# Fitting a minibinder to the helices of septicolysin

This site on septicolysin poses a mixed chemical problem. Its helices display leucines and a tryptophan, which invite nonpolar packing, among charged and amide side chains, which need new partners if a binder displaces their water.

Target sequence: MKLAEALLLRSDMQTKLASLQQRINSNILVQEGDTPSEDPNQLIQEASAVNRELHDLIQRIHATNAQAAASNGKKLLELIIERDALTSQHRILQQAIDNSRRENGRYSSSEIRWIKTISVADIQKQADDISKQLRQNNLEIQASNWQVDLI

Starting binder, 68 residues: QSPADRIFELFLRARERLRQGPSSASAAAEQLRAEVRKYGGDLRLTAFVLDLFNNPNPESVYERFRRQ

Predicted starting complex, target first:
């Protein structure tokens, strides 16, 4: 099974588990004189089995991410960590740019102006470079998910 | 209509086809892969695709993307 297919299977099991939870909730408590539409004991047993299978799959996905090489020669875990680091850095720079475009005061008490203490153009260039790296990193993760076999 | 709408539809189809067996899953998965490649120059869509695969609730990922 390809890693991408394992991720889809994980998503399906998570959806099934959520559905089983809703069915348990709807059947665990009924009005006096009514009977539940489904046996909540059987639903709990089924949910427990799906939960075990799901977490066995999750363990295999993590093992695969830690051991598999991407098409570019990096380990898949390195690409995932780089994505998080690039996303965080992009947020840092973007927040700085956003704050440089705001007037922090609605007035100046002595006609004292707010000034920019750093080149916004240089920060924007850095943010654009990170966006390019993120696009390439995201594409490498996607390509690797379709090529790497689940361990 | 939108690229995100098409990608989300293909994601749900590929996930459903896994219940029918690996050959059905592979065909649907290849359609999804081909569609995603069209938008490799779009950071927002490439991040959206990864979030669909990784989030326990891909429907919420799709709805949040649509609101932006």
């Amino acid at each position: 099974m390809k890693l991408a297919e394992a991720l889809l299977l994980r998503s399906d099991m998570q959806t099934k588990l959520a559905s089983l939870q809703q069915r348990i909730n709807s059947n665990i408590l009924v009005q006096e004189g009514d009977t539940p539409s489904e046996d909540p004991n059987q639903l709990i047993q089924e949910a427990s089995a799906v939960n075990r299978e799901l977490h066995d799959l999750i363990q295999r996905i993590h093992a695969t991410n830690a051991q598999a090489a991407a098409s570019n020669g990096k380990k898949l875990l390195e690409l995932i960590i780089e994505r998080d680091a690039l996303t965080s850095q992009h947020r840092i720079l973007q927040q700085a740019i956003d704050n440089s475009r705001r007037e922090n005061g609605r007035y100046s008490s002595s006609e004292i102006r707010w000034i920019k203490t750093i080149s916004v153009a240089d920060i924007q260039k850095q943010a654009d470079d990170i966006s390019k790296q993120l696009r390439q990193n995201n594409l490498e993760i996607q390509a690797s998910n379709w090529q790497v076999d689940l361990i | 209509q939108s690229p995100a709408d098409r990608i989300f539809e293909l994601f749900l189809r590929a996930r459903e086809r896994l219940r029918q067996g690996p050959s059905s899953a592979s065909a649907a998965a290849e359609q999804l892969r081909a569609e995603v490649r069209k938008y490799g120059g779009d950071l927002r869509l490439t991040a959206f695709v990864l979030d669909l695969f990784n989030n326990p609730n891909p429907e919420s990922v799709y709805e949040r993307f649509r609101r932006q």

All structures and binding changes here come from computation on predicted interfaces, and none is measured.

The binder's first helix lies against target Leu8 and Asp12, its second meets target Trp146, and its third reaches target Arg10, Arg83 and Asn138. Each mutant is built on the running best, initially the starting design. Target residues are labelled as such, and all others are the binder's.

## Methionine in place of Phe53, glutamate in place of Pro58

Phe53 nestles against target Leu7, Leu8 and Trp146, while Pro58 grazes target Ser11. As long as this pair is included, the binder is predicted to fall far short of the running best.

No reliable bound arrangement emerges. Losing the aromatic ring may hollow out the interface, though the glutamate could also contribute.

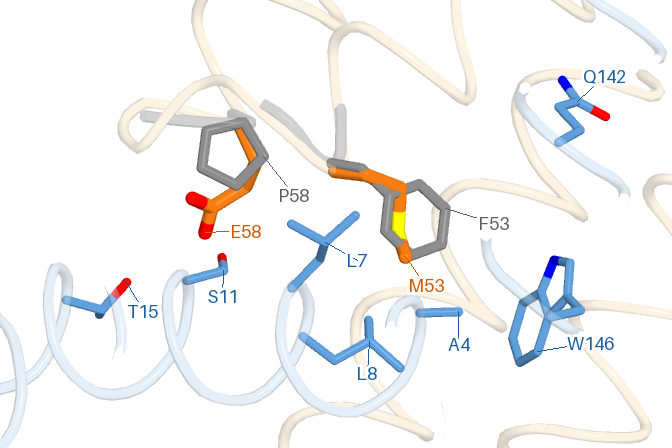
Methionine in place of Phe53 and glutamate in place of Pro58, with old side chains gray, new ones orange and target residues, including Leu7, Leu8 and Trp146, blue. Each close-up shows one of several predicted models, with close polar atoms joined by dashes; some don't hold up in repeat predictions, and the text doesn't count them.

## Isoleucine in place of Leu32, serine in place of Ala47, lysine in place of Val49

Leu32 rests on target Trp146 and Val49 on target Gln142, while Ala47 brushes target Arg83 and Asn138. Against this target, the mutant is modelled as a far worse binder than the running best.

Ser47 and Lys49 both form hydrogen bonds, but Ile32 has no lasting contact. The polar gains may not repay the disturbed nonpolar packing.

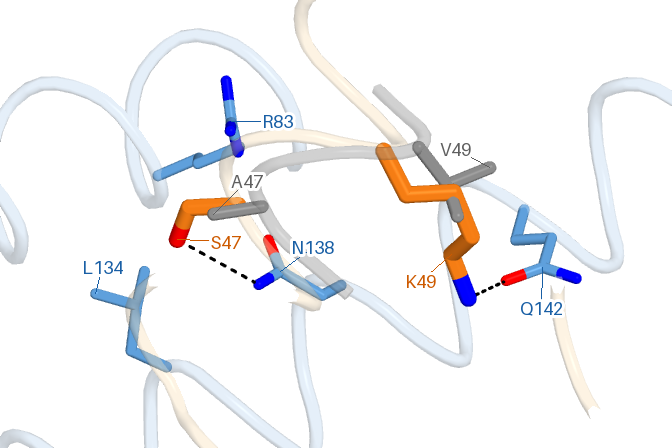
Serine in place of Ala47 and lysine in place of Val49, with target Arg83, Asn138 and Gln142.

## Glutamine in place of Arg15, proline in place of Arg19

Arg15 hydrogen-bonds to target Ser11 and Thr15, and Arg19 forms a salt bridge with target Asp12. With both replaced, the result is a much looser predicted binder than the running best.

Gln15 still bonds to target Ser11, but the other bond and the salt bridge vanish. Proline, lacking a backbone amide hydrogen, may also disturb the first helix.

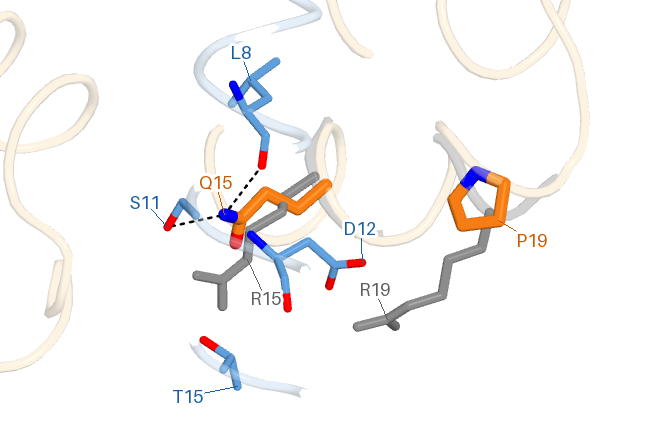
Glutamine in place of Arg15 and proline in place of Arg19, with target Ser11, Asp12 and Thr15.

## Tyrosine in place of Thr46, valine in place of Asn54

On the third helix, Thr46 hydrogen-bonds to target Asn138 and Asn54 to target Arg10. According to the structural model, these mutations decrease binding.

The binder docks differently, with Tyr46 against target Met1, Glu5 and Leu9, and Val54 without a stable partner. The bulky ring may not fit the original arrangement.

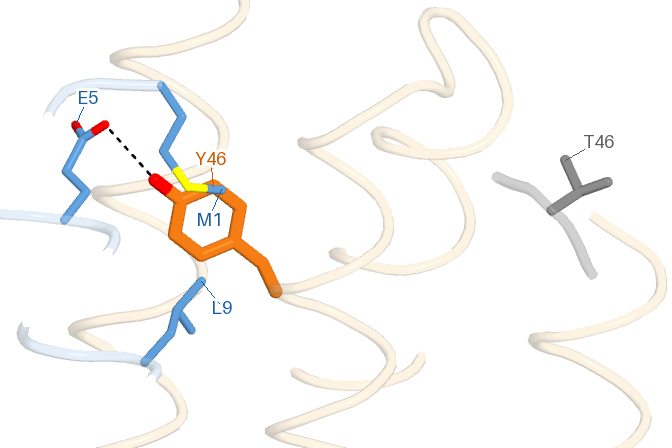
Tyrosine in place of Thr46, with target Met1, Glu5 and Leu9 and the old binder overlaid on the new pose.

## Arginine in place of Ser26, serine in place of Thr46

Ser26 only skims target Glu5, whereas Thr46 bonds to target Asn138. The mutant shows essentially unchanged predicted binding and is not kept.

Ser46 preserves the bond, suggesting that a small hydroxyl side chain suffices. Arg26 gains a salt bridge to target Glu5, perhaps offset by Asn54 releasing target Arg10.

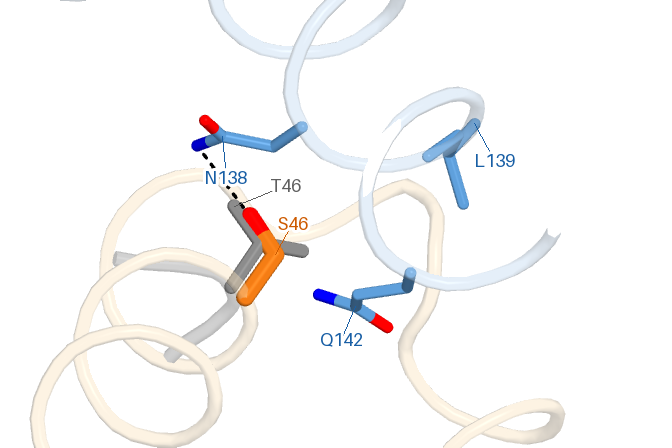
Serine in place of Thr46, with target Asn138, Leu139 and Gln142.

## Aspartate in place of Asn54, leucine in place of Pro58

Asn54 bonds to target Arg10, and Pro58 lies at the fringe near target Ser11. The sequence containing both mutations is computed to bind about as tightly as the running best, which stays.

Asp54 forms salt bridges with target Arg10 and Arg83, while Phe53 slips off target Trp146. The cost of stripping water from the charges may cancel their attraction.

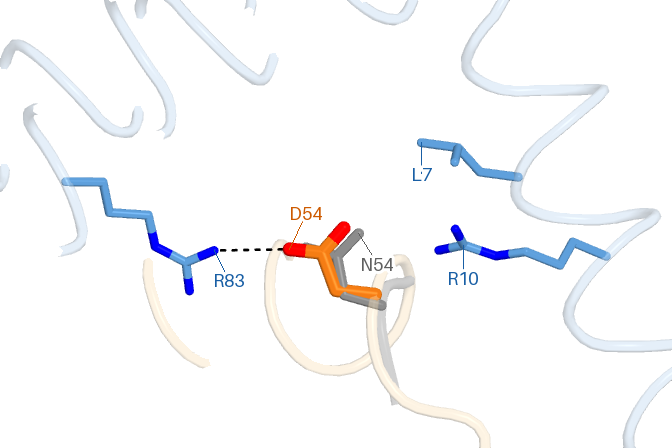
Aspartate in place of Asn54, with target Leu7, Arg10 and Arg83.

## Glutamate in place of Arg15, threonine in place of Val49

Arg15 stretches across target Leu8, Ser11 and Asp12, and Val49 touches target Gln142. As long as these mutations are present, the binder is expected to trail the running best by a wide margin.

The model cannot place it with confidence. Repulsion between Glu15 and target Asp12 is plausible, but cannot be separated from the effect of Thr49.

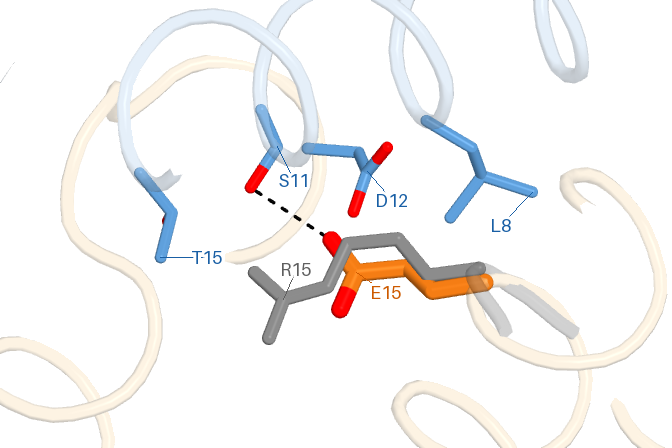
Glutamate in place of Arg15, with target Leu8, Ser11, Asp12 and Thr15.

## Valine in place of Ala29, serine in place of Thr46, tyrosine in place of Phe53

Ala29 and Phe53 both touch target Trp146, and Thr46 bonds to target Asn138. For this target, the mutant is a worse predicted binder than the running best.

Val29 retains its contact, and Ser46 bonds to target Gln142 instead. Tyr53 stays on target Leu7 and Leu8 but leaves the tryptophan. Its hydroxyl may suit these nonpolar surroundings poorly, though any of the mutations could contribute.

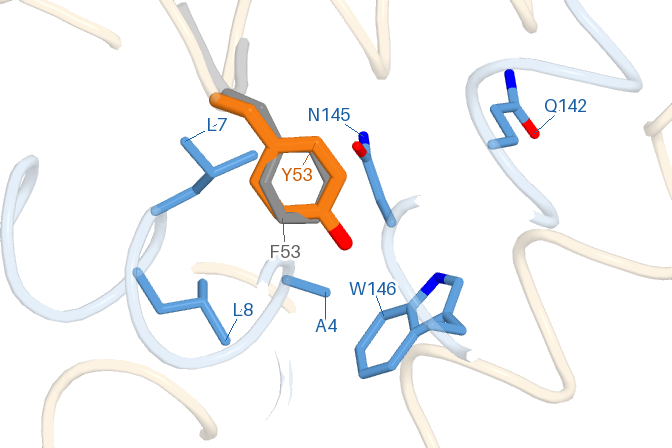
Tyrosine in place of Phe53, with target Leu7, Leu8 and Trp146.

## Tyrosine in place of Gly41, histidine in place of Thr46

Gly41, in a loop, just reaches target Arg135, and Thr46 pairs with target Asn138. When both are replaced, the modelled binder is far looser than the running best.

Tyr41 finds no steady partner, and His46 shifts to target Leu139 and Gln142. Position 46 again seems ill suited to a ring, and the loop may need glycine's flexibility.

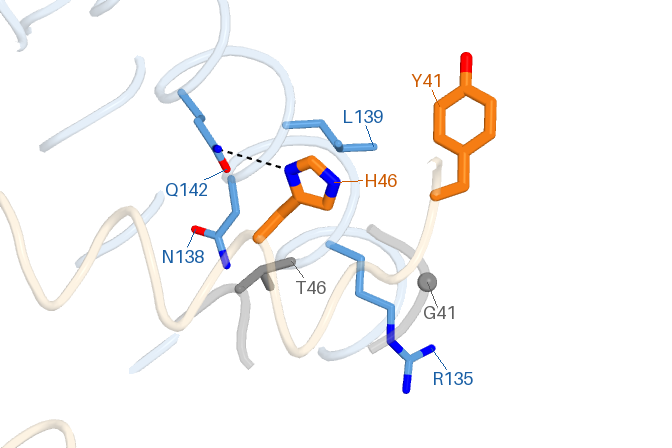
Histidine in place of Thr46 and tyrosine in place of Gly41, with target Arg135, Asn138, Leu139 and Gln142.

## Arginine in place of Ser26, glutamate in place of Asn54

Ser26 lightly touches target Glu5, and Asn54 bonds to target Arg10. According to the model, this pair leaves binding about the same, and it is not carried forward.

Glu54 makes a salt bridge with target Arg10, but Arg26 makes none this time. Arg15 loses its packing against target Leu8, possibly balancing the gain.

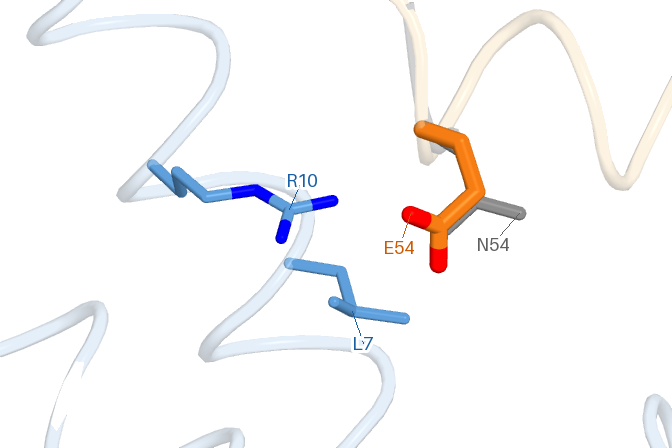
Glutamate in place of Asn54, with target Leu7 and Arg10.

## Threonine in place of Ala47, glutamate in place of Asn54

Ala47 scarcely meets target Arg83 and Asn138, while Asn54 bonds to target Arg10. The mutant shows better predicted binding and becomes the running best.

Thr47 hydrogen-bonds to target Asn138 and Glu54 pairs with target Arg10, although Phe53 loses target Trp146. Since Glu54 brings no net gain alongside Arg26, the benefit probably comes from Thr47 or the combination.

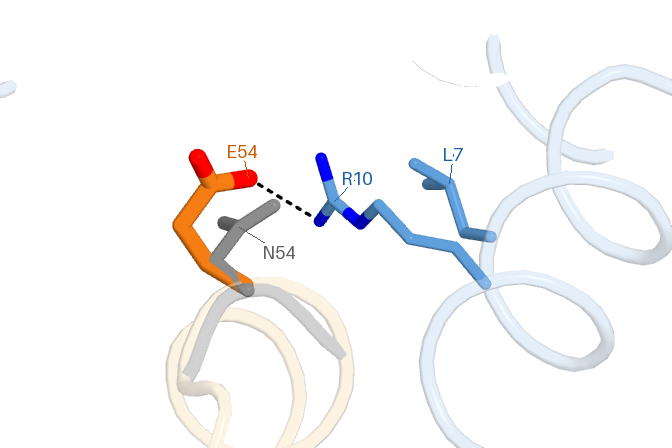
Glutamate in place of Asn54, beside target Leu7 and Arg10.

## Glutamate in place of Arg19, lysine in place of Leu50

Arg19 pairs with target Asp12, and Leu50 sits among target Arg83, Asn138, Ile141 and Gln142. The sequence containing these mutations is predicted to bind far more loosely.

Glu19 now faces a like charge. Lys50 touches only target Arg83, which loses its salt bridge to Asp51, and Thr47 loses its hydrogen bond. Repulsion and lost packing probably both matter.

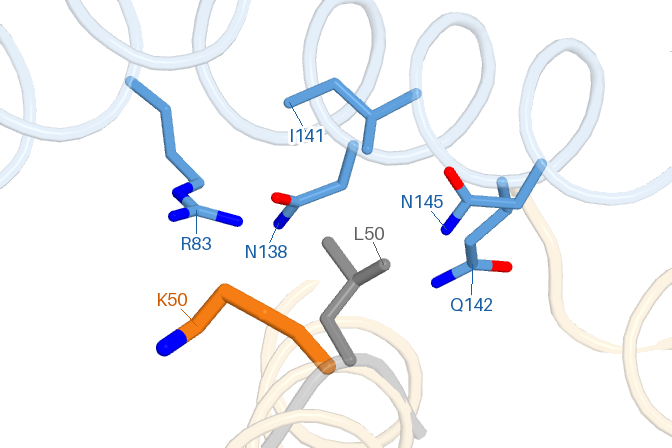
Lysine in place of Leu50, with target Arg83, Asn138, Ile141 and Gln142.

## Leucine in place of Arg37, alanine in place of Gly40, serine in place of Asn55

Arg37 has no consistent target contact, while the loop residues Gly40 and Asn55 graze target Arg135 and Leu139, and target Gln14, respectively. As long as all three mutations are included, the binder is expected to outbind the running best, so they are kept.

The new residues remain peripheral, though Val36 now leans on target Gln142. Their own contacts do not explain the gain.

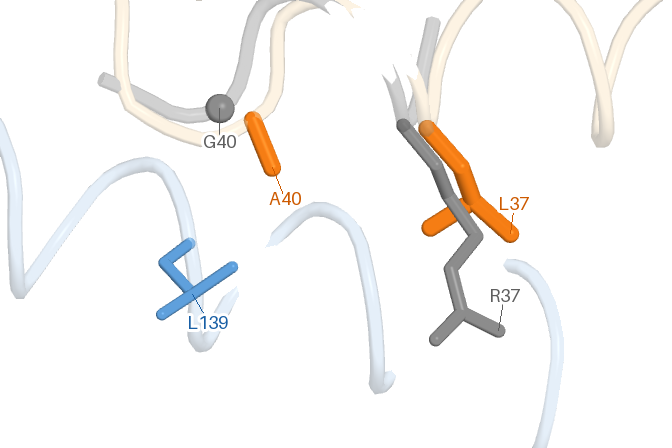
Alanine in place of Gly40 and leucine in place of Arg37, with target Leu139.

## Tryptophan in place of Phe11, lysine in place of Arg15

Phe11 covers target Leu8, and Arg15 bonds to target Ser11 and Thr15. Toward the target, this mutant is computed to be a worse binder than the running best.

Trp11 adds contact with target Ser11, but Lys15 loses the bond to target Thr15, and Val36 disengages. Positive charge alone may not replace arginine's broad, hydrogen-bonding guanidinium group.

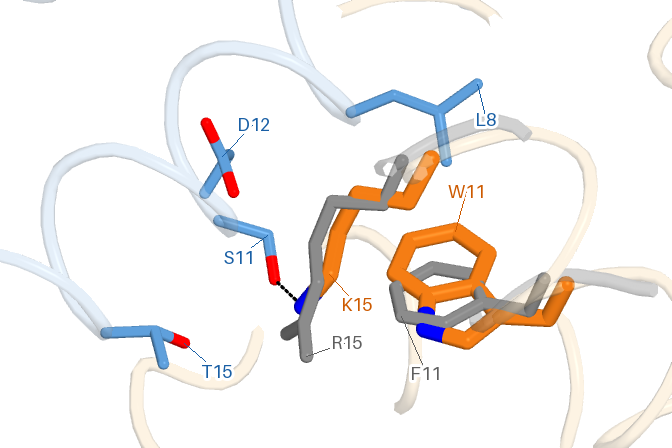
Lysine in place of Arg15 and tryptophan in place of Phe11, with target Leu8, Ser11 and Thr15.

## Isoleucine in place of Leu43, asparagine in place of Asp51

Leu43 lies against target Ser131, Leu134 and Arg135, and Asp51 pairs with target Arg83. Evaluated together, the mutations give a much looser predicted binder than the running best.

Ile43 loses target Ser131, and neutral Asn51 has no stable contact. Glu54 switches from target Arg10 to target Arg83, suggesting that each arginine needs its own acidic partner.

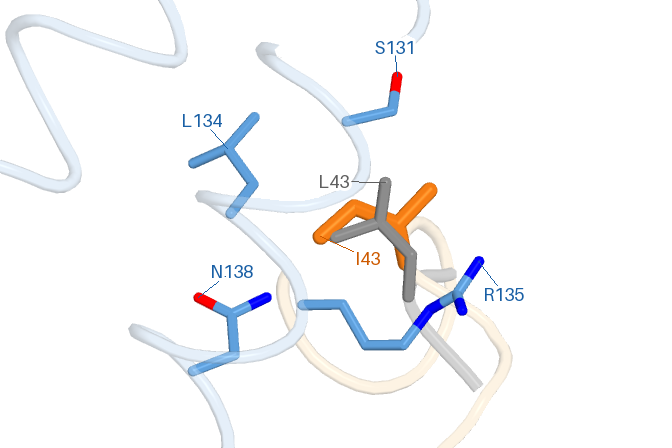
Isoleucine in place of Leu43, with target Ser131, Leu134 and Arg135.

## Valine in place of Ala29, glutamine in place of Leu32

Both original residues touch target Trp146, and Leu32 also reaches target Leu8. According to the structural model, the pair sharply decreases binding.

Val29 holds its contact, but Gln32 hardly reaches the tryptophan. A polar amide is probably a poor cover for this hydrophobic patch.

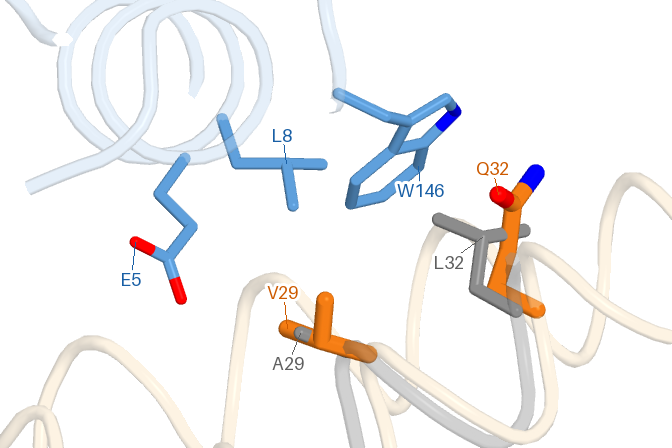
Valine in place of Ala29 and glutamine in place of Leu32, with target Glu5, Leu8 and Trp146.

## Glutamate in place of Arg13, valine in place of Ala29

Arg13 makes no persistent target contact, and Ala29 rests on target Trp146. The mutant shows better computed binding and becomes the running best.

Val29 touches both target Glu5 and Trp146, perhaps filling space that alanine leaves open, although Glu13 may help indirectly. This also points to Gln32 as the likelier liability in the previous mutant.

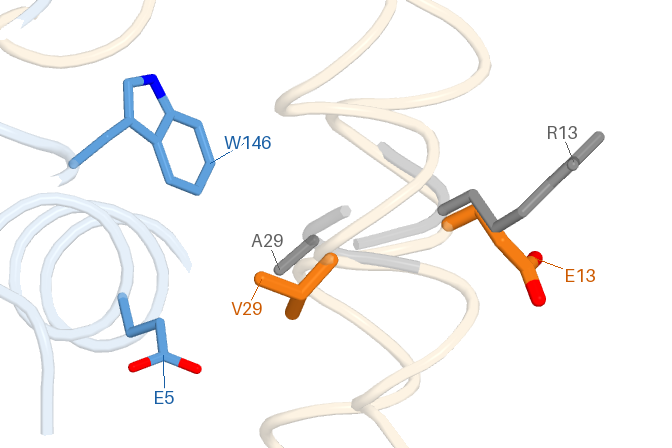
Valine in place of Ala29 and glutamate in place of Arg13, with target Glu5 and Trp146.

## What this target wants from a binder

That last mutant is the overall best, predicted to bind far better than the start. It carries Glu13, Val29, Leu37, Ala40, Thr47, Glu54 and Ser55.

Final sequence: QSPADRIFELFLEARERLRQGPSSASAAVEQLRAEVLKYAGDLRLTTFVLDLFESPNPESVYERFRRQ

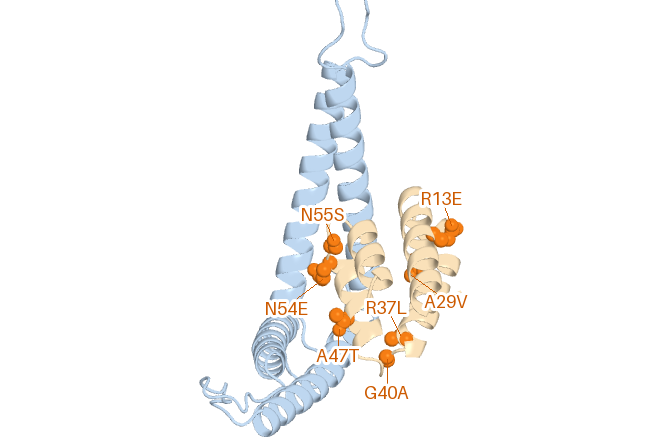
The final complex, with the target pale blue, the binder pale orange and side chains that differ from the start as orange spheres.

Because the mutations come in groups, preferences at single positions are inferences. The predictions favor nonpolar cover for target Leu8 and Trp146, supplied by Phe11, Leu18, Val29, Leu32 and Phe53, with Leu43 against target Leu134 and Leu50 against target Ile141.

Around that core, they favor matched polar partners: Arg15 for target Ser11 and Thr15, Arg19 for target Asp12, Asp51 for target Arg83, and an acid or amide at position 54 for target Arg10. Small hydroxyl side chains at positions 46 and 47 suit target Asn138.

They disfavor acids facing target Asp12, rings at position 46, proline at position 19, loss of the charge at position 51, and polar replacements for Leu32, Val49 or Leu50. Even conservative swaps at Arg15, Leu32, Leu43 and Phe53 appear only in mutants with weaker predicted binding, so shape seems to matter there as well as chemical class.